User: My target is an acyl-CoA thioesterase from Alphaproteobacteria, and my binder is a nanobody.

Target sequence: MTALATSFETAFLHTQAVEEDDIDFMGHVNNLVYLRWAGEMAERHWQAVASDDLQAAGLWVVLRHEIDYLRELKRGEEVELRTWVDPVKGVRCPRHVDIRKAGADKPSARVLTTWTFIDAETHRPKRLPPEMKALFGM

Starting design: QVQLQESGGGLVQPGGSLRLSCAASGDIVKIKRMGWYRQSPGKQRELVATITSGGFINHVYSVKGRFTISRENAKNAWYLQMNSLKPEDTGVYYCHAAVSRSSHSWGQGTQVTVSS

Here is the predicted structure of the unmutated complex.
Amino acid sequence: MTALATSFETAFLHTQAVEEDDIDFMGHVNNLVYLRWAGEMAERHWQAVASDDLQAAGLWVVLRHEIDYLRELKRGEEVELRTWVDPVKGVRCPRHVDIRKAGADKPSARVLTTWTFIDAETHRPKRLPPEMKALFGM
Amino acid sequence: QVQLQESGGGLVQPGGSLRLSCAASGDIVKIKRMGWYRQSPGKQRELVATITSGGFINHVYSVKGRFTISRENAKNAWYLQMNSLKPEDTGVYYCHAAVSRSSHSWGQGTQVTVSS
């Protein structure tokens, strides 16, 4: 059974190019694009690890985003996106996304998103089943 | 191709509620993200809320706690429940489907007016 990644060193990695639609008129990646990429990383990681039953049973809702904009990214650059989770705090599931130019020692952006898991049908907070606790290494 | 049709708009008093619906048809299995956007008079169209095919939901700060995006897979329908409506929520609300970064569909919009 594969657990969710819990550190930068073991992070779930995705690489992609900066595309035309990501760029503002200044020639740099639009700040809101970083939040979109972070959400896409959460989904990729979840889909790679969670069973079909868990994916069907619940929905993830954002409670809070925190983002540091550190270095610009430009058209045509390759981007490394890394995501990992912190321990669950009650119903709060913190997730990190590190966004950087491929090969760079320093991030372009750091995102911390607090997610909560809710029942897909009732939209009420969902008790963490044993299967889900195992995914968080609990 | 994905076709979208909104419904449920109308006139409502401040503090009231409305539920918008978005019915999708066509290549709906290809939809990766559904969203609600709104456009107030004289302003640019702005995002309100999104839900991805993988079940990831986000609401913008100005509507968090008041609006809820949801979906009903059996009916190929998406909803925006709007509670505690304020005059600043007035605008045309659009349903949006993203199939890929370059392939998008929009509905024609439904008017929401919040006034006494």
């Amino acid at each position: 059974m594969t657990a969710l990644a819990t550190s930068f060193e073991t992070a779930f990695l995705h690489t992609q190019a900066v595309e035309e639609d990501d760029i503002d008129f200044m020639g740099h990646v639009n700040n809101l694009v970083y939040l979109r990429w972070a959400g896409e990383m959460a989904e990729r990681h979840w889909q790679a690890v969670a069973s079909d039953d868990l994916q069907a049973a619940g929905l993830w809702v954002v409670l809070r985003h925190e983002i540091d904009y550190l270095r610009e990214l430009k058209r045509g650059e390759e981007v490394e996106l890394r995501t990992w989770v912190d321990p669950v705090k009650g119903v709060r599931c913190p997730r990190h996304v590190d966004i950087r130019k491929a090969g760079a020692d320093k991030p372009s952006a750091r995102v911390l998103t607090t997610w909560t898991f809710i029942d897909a049908e009732t939209h009420r907070p969902k008790r963490l089943p044993p299967e889900m606790k195992a995914l968080f290494g609990m | 191709q994905v076709q979208l049709q909104e419904s449920g708009g109308g006139l409502v008093q401040p503090g009231g509620s409305l539920r918008l619906s978005c019915a999708a048809s066509g290549d709906i299995v290809k939809i990766k993200r559904m969203g609600w956007y709104r456009q107030s008079p004289g302003k640019q169209r702005e995002l309100v809320a999104t839900i991805t095919s993988g079940g990831f939901i986000n609401h913008v700060y100005s509507v968090k706690g008041r609006f809820t995006i949801s979906r009903e897979n059996a009916k190929n329908a998406w909803y925006l429940q709007m509670n505690s409506l304020k005059p600043e929520d007035t605008g045309v609300y659009y349903c949006h489907a993203a199939v890929s970064r370059s392939s998008h569909s929009w509905g024609q919009g439904t008017q929401v007016t919040v006034s006494s």

How does this design sit on the target?

Advisor: Mostly through CDR2. All structures and binding outcomes here are computed, not measured. Numbering runs sequentially along each chain, with no antibody scheme.

The binder's G55 and I57 form backbone hydrogen bonds with a target strand at W60 and V62. Between them, F56 rests in a pocket formed by the target's helix residues A42, E43 and W46 and strand residues W60 and W115. The binder's T52 and G54 hydrogen-bond to E43, and its framework K64 to the backbone of V62. In CDR3, R101 forms salt bridges with the target's E19 and D22.

User: Take that as the working design, with each step changing the best binder so far. With R33N, would it hold the target more firmly?

Advisor: No, less firmly, by prediction. R33 in CDR1 sits near the target's R36, so a neutral asparagine might seem a relief from repulsion. Yet the variant has no reliable placement, suggesting that removing the charge is not enough.

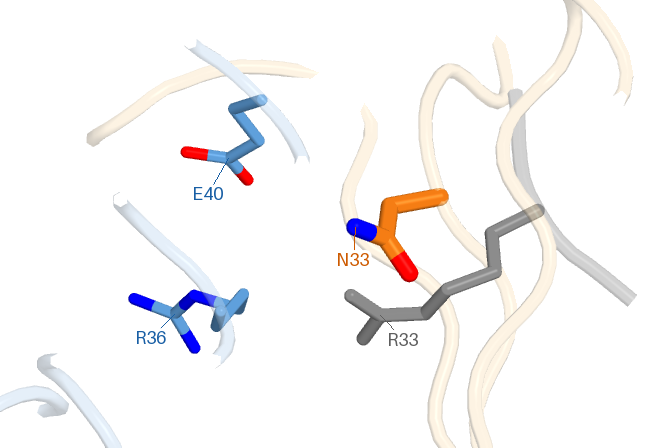
R33N beside target R36 and E40, with the old side chain gray, the new one orange and target residues blue. Each close-up shows one of several predicted models, with close polar atoms joined by dashes; the discussion ignores those that don't recur across predictions.

User: Does K32Y bind more poorly than the working design, or not?

Advisor: It is predicted to bind more poorly. K32 in CDR1 has no consistent target contact, and the tyrosine variant's position is uncertain, so the contacts don't explain the loss.

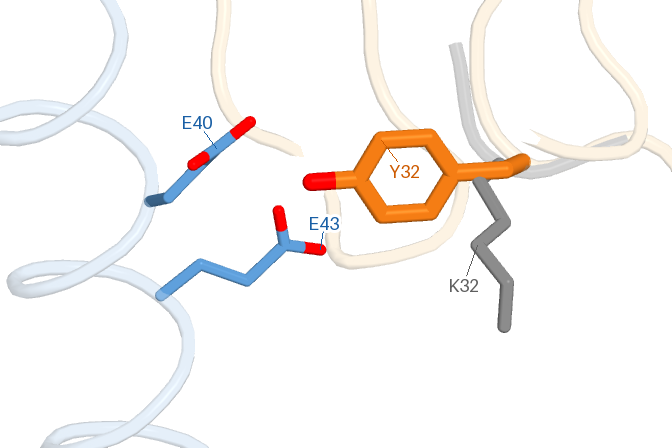
K32Y with target E40 and E43.

User: How does S53G+I57P stack up?

Advisor: Behind, in predicted binding. The binder's S53 only grazes the target's E43, but I57 lies against L59 and V61 while pairing with the strand. Proline lacks a backbone NH and could break that pairing. The variant has no clear binding position, though, and neither change can be blamed separately.

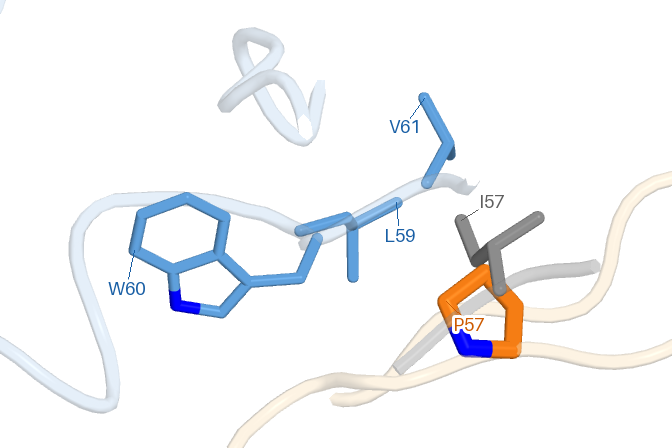
I57P with target L59, W60 and V61.

User: Would G54K give a firmer hold?

Advisor: No, the modelled hold is weaker. G54 bonds through its backbone to the target's E43. Lysine could complement that acid, but no dependable arrangement emerges. The loop may need glycine's small size or flexibility.

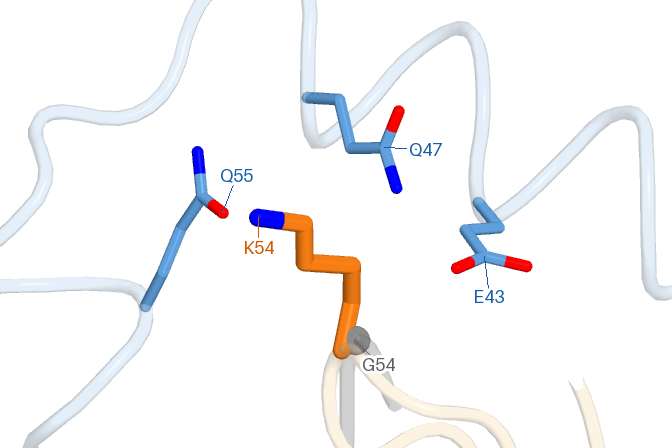
G54K with target E43, Q47 and Q55.

User: Is it true or false that G54D binds more poorly?

Advisor: True, as computed. The backbone bond to the target's E43 gives way to an uncertain placement. Since both charges lose here, simply having a side chain may be the trouble.

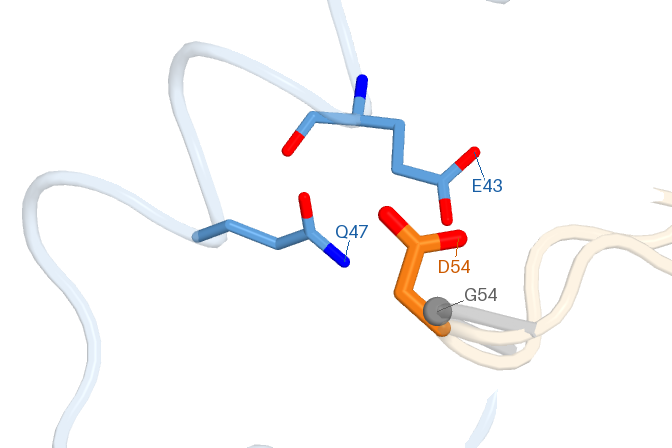
G54D laid onto the earlier design's pose, with target E43 and Q47.

User: Where does F56V stand against the working design?

Advisor: Behind it, the predictions say. F56 touches the target's A42, E43 and three tryptophans, whereas the valine variant cannot be placed with confidence. A short, branched side chain probably reaches too little of this largely hydrophobic pocket.

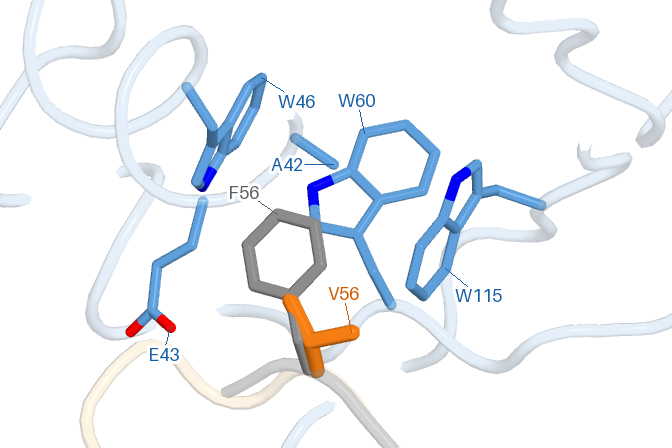
F56V laid onto the earlier design's pose, with target A42, E43, W46, W60 and W115.

User: With T52H+G55M, would the binder hold on more firmly?

Advisor: No, it is expected to hold less firmly. T52 touches and hydrogen-bonds to the target's E43, while G55 pairs with the backbone of W60. With both enlarged, the fit is unresolved. Crowding is plausible, but either change could be responsible.

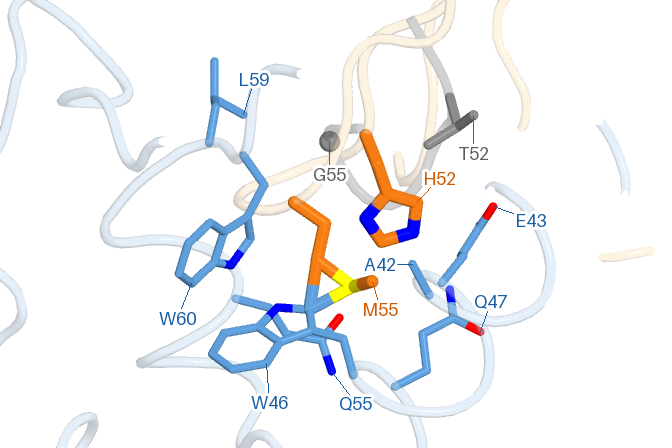
T52H+G55M with target residues including E43, W46, L59 and W60.

User: Does F56L bind more poorly, or not?

Advisor: More poorly, by prediction. Leucine is still hydrophobic but offers the target's tryptophans less surface than the ring does. That may be why, in this design, it yields no convincing complex.

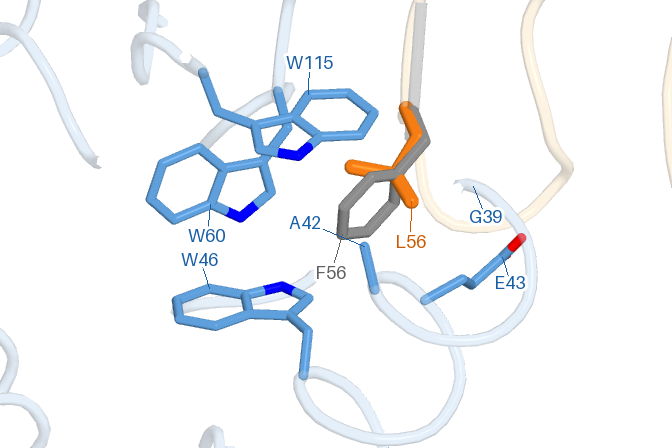
F56L laid onto the earlier design's pose, with target residues including A42, W46, W60 and W115.

User: How does S103R compare?

Advisor: Roughly level in predicted binding. Neither serine nor arginine at this CDR3 position keeps in contact with the target. The starting sequence remains the working design.

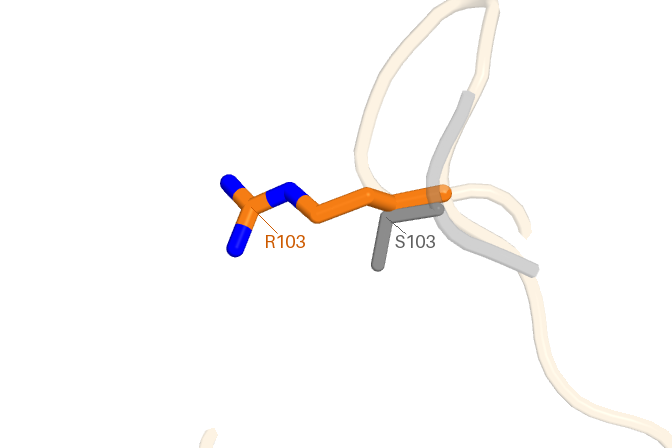
S103R, with no target residue close enough to be drawn.

User: Would A98R make the hold firmer?

Advisor: Yes, the computed hold is firmer, and A98R enters the working design. Neither the old alanine nor the new arginine in CDR3 has a steady partner on the target, so direct contacts leave the gain unexplained.

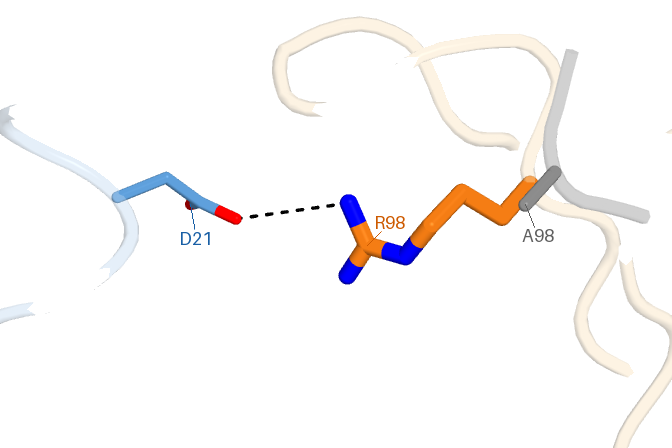
A98R with target D21.

User: With R98 in place, is it true or false that F56L binds more poorly?

Advisor: True, and the predicted loss is large. Phenylalanine's pocket contacts again give way to an unreliable placement. A98R does not appear to compensate for the smaller side chain, and F56 stays at this step.

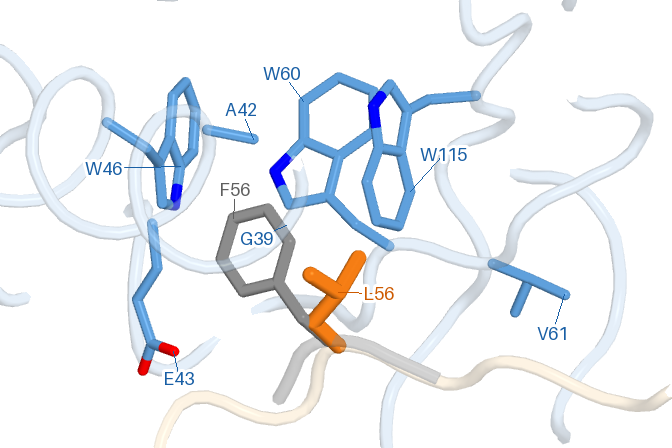
F56L laid onto the earlier design's pose, with target residues including W46, W60, V61 and W115.

User: How does G55I stack up?

Advisor: Far behind, as modelled. G55 lies close enough to the target's W60 to pair backbones, and the isoleucine variant finds no clear seat. A bulky, branched side chain may obstruct that approach or strain the loop.

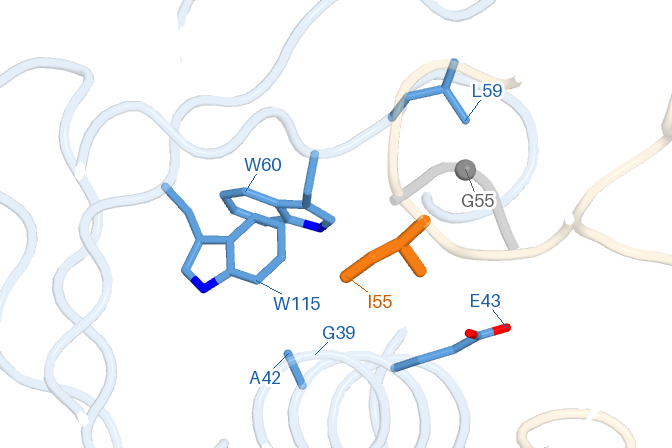
G55I with target residues including A42, E43, L59 and W60.

User: Would F56L+N58D hold the target more firmly?

Advisor: Yes, more firmly in the prediction, and both changes join A98R in the working design. L56 touches the same five pocket residues that F56 does. Where N58 only rests against the target's V62, D58 also meets H65 and hydrogen-bonds to it, a role that suits a carboxylate. The binder also gains hydrogen bonds from S53 to the target's E43 and from the G54 backbone to W46.

Since F56L alone loses badly on the same background, N58D makes the difference, perhaps by anchoring the loop so that leucine can settle. Whether leucine beats phenylalanine beside D58 is untested.

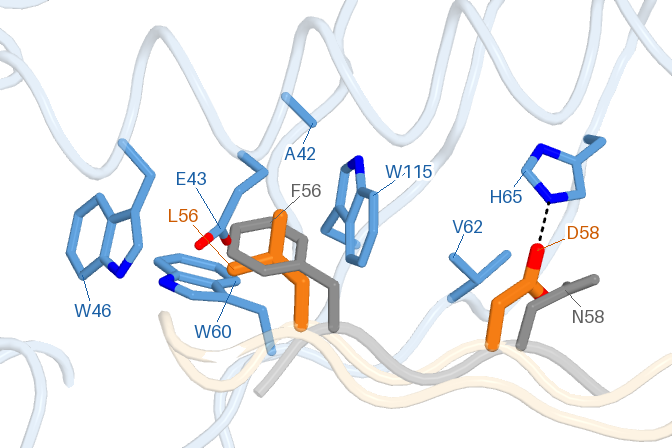
F56L+N58D with target residues including W46, W60, V62, H65 and W115.

User: Does R33F bind more poorly than this working design, or not?

Advisor: It is predicted to bind more strongly, and R33F is kept. By now R33 lies against the target's R36, whereas F33 lies against E40 and E43 on the helix. The binder's L56 loses its contact with E43.

The ring probably covers the carbon portions of those glutamates while avoiding a meeting of positive charges. Asparagine also removes the charge but loses on the starting design, so packing may be what matters.

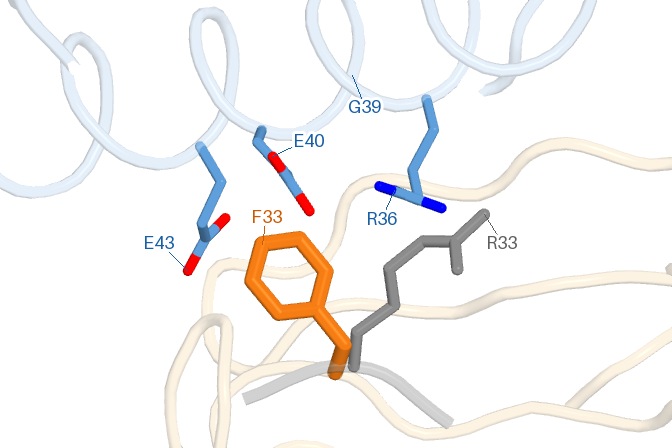
R33F with target R36, G39, E40 and E43.

User: Where does L56V stand?

Advisor: Far behind in computed binding. L56 reaches the target's A42, W46, W60 and W115, but the valine variant has no trustworthy fit. Even with the binder's D58 present, valine seems too short.

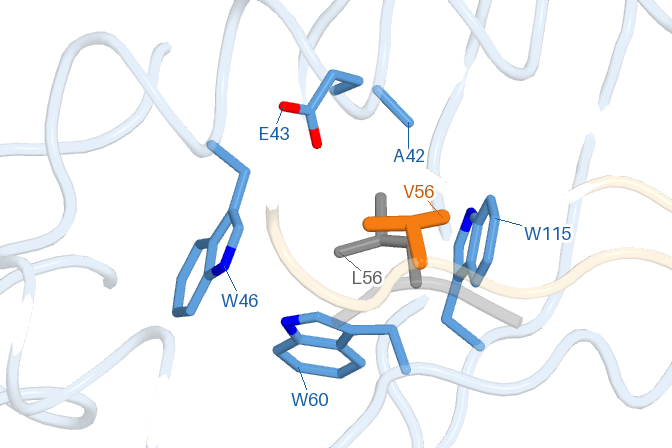
L56V with target A42, E43, W46, W60 and W115.

User: Would K32E+R101L give a firmer hold?

Advisor: No, the predicted hold is far weaker. K32 only brushes the target's E43. R101, however, touches the target's Q16 and E19, hydrogen-bonds to the A17 backbone and forms salt bridges with E19 and D22. Leucine cannot supply those polar bonds, and E32 could repel E43. The variant's placement is uncertain, and the two effects cannot be separated.

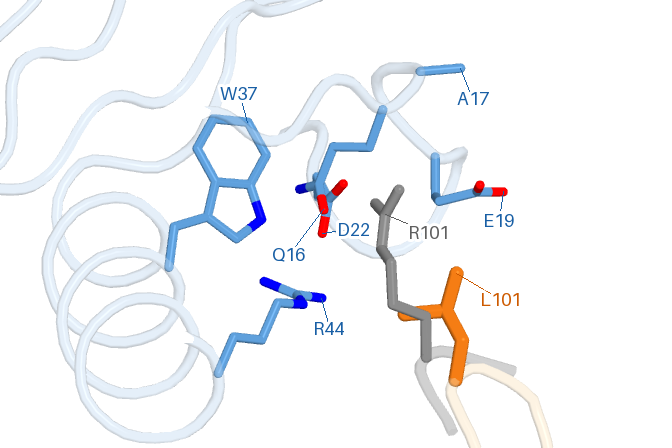
R101L with target residues including Q16, A17, E19 and D22.

User: Is it true or false that G55V binds more poorly?

Advisor: True, by a wide predicted margin. Glycine pairs with the backbone of the target's W60, while valine leaves the complex unresolved. As with isoleucine, branching beside the backbone probably disturbs that close fit.

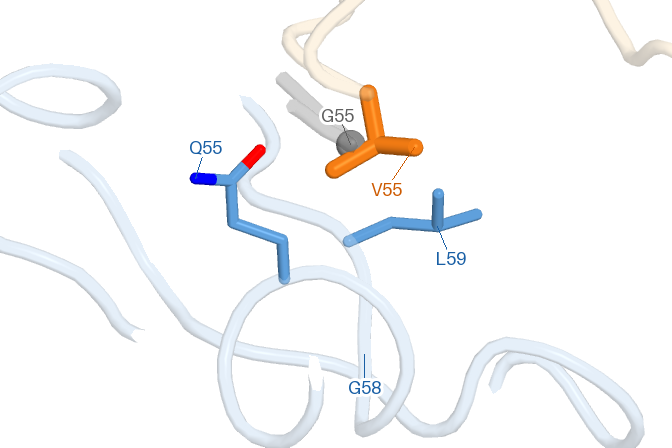
G55V with target Q55, G58 and L59.

User: Which design comes out best overall?

Advisor: The one carrying R33F+F56L+N58D+A98R. It is predicted to bind far better than the start, with a confidently modelled interface.

Final design: QVQLQESGGGLVQPGGSLRLSCAASGDIVKIKFMGWYRQSPGKQRELVATITSGGLIDHVYSVKGRFTISRENAKNAWYLQMNSLKPEDTGVYYCHARVSRSSHSWGQGTQVTVSS

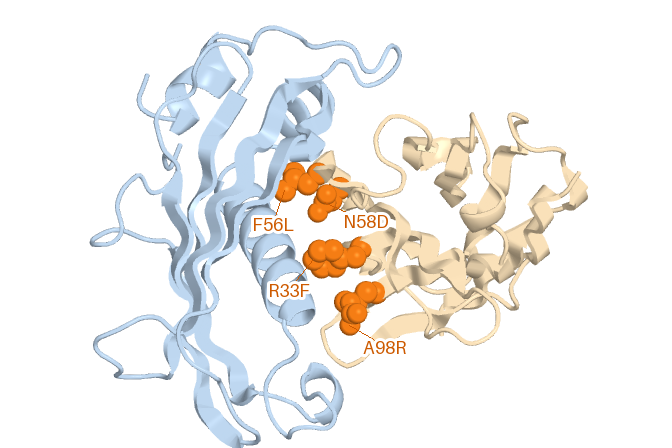
The whole final complex, with the target pale blue, the binder pale orange and side chains that differ from the start as orange spheres.

User: What does this target want from a binder?

Advisor: The predictions favor a CDR2 that pairs with the target's strand at W60 and V62 and hydrogen-bonds to the helix around E43. In the binder, that means glycine at 54 and 55, with small polar T52 and S53 and hydrophobic I57 retained, though those three are only changed in pairs. Position 56 needs a hydrophobic side chain that reaches the tryptophans: phenylalanine, or leucine when D58 is there to bond with the target's H65.

Around that core, they favor an aromatic ring at binder position 33 against the helix, and retain K64 on the target's strand and R101 at its acidic E19 and D22. Arginine at 98 helps for no evident reason, even though it ends up near the target's positive R36.

They disfavor side chains at 54 or 55, valine at 56, asparagine at 33, tyrosine at 32, and the paired changes that put proline at 57 or remove R101. They also favor judging changes in context, since one that loses alone can belong to a better pair.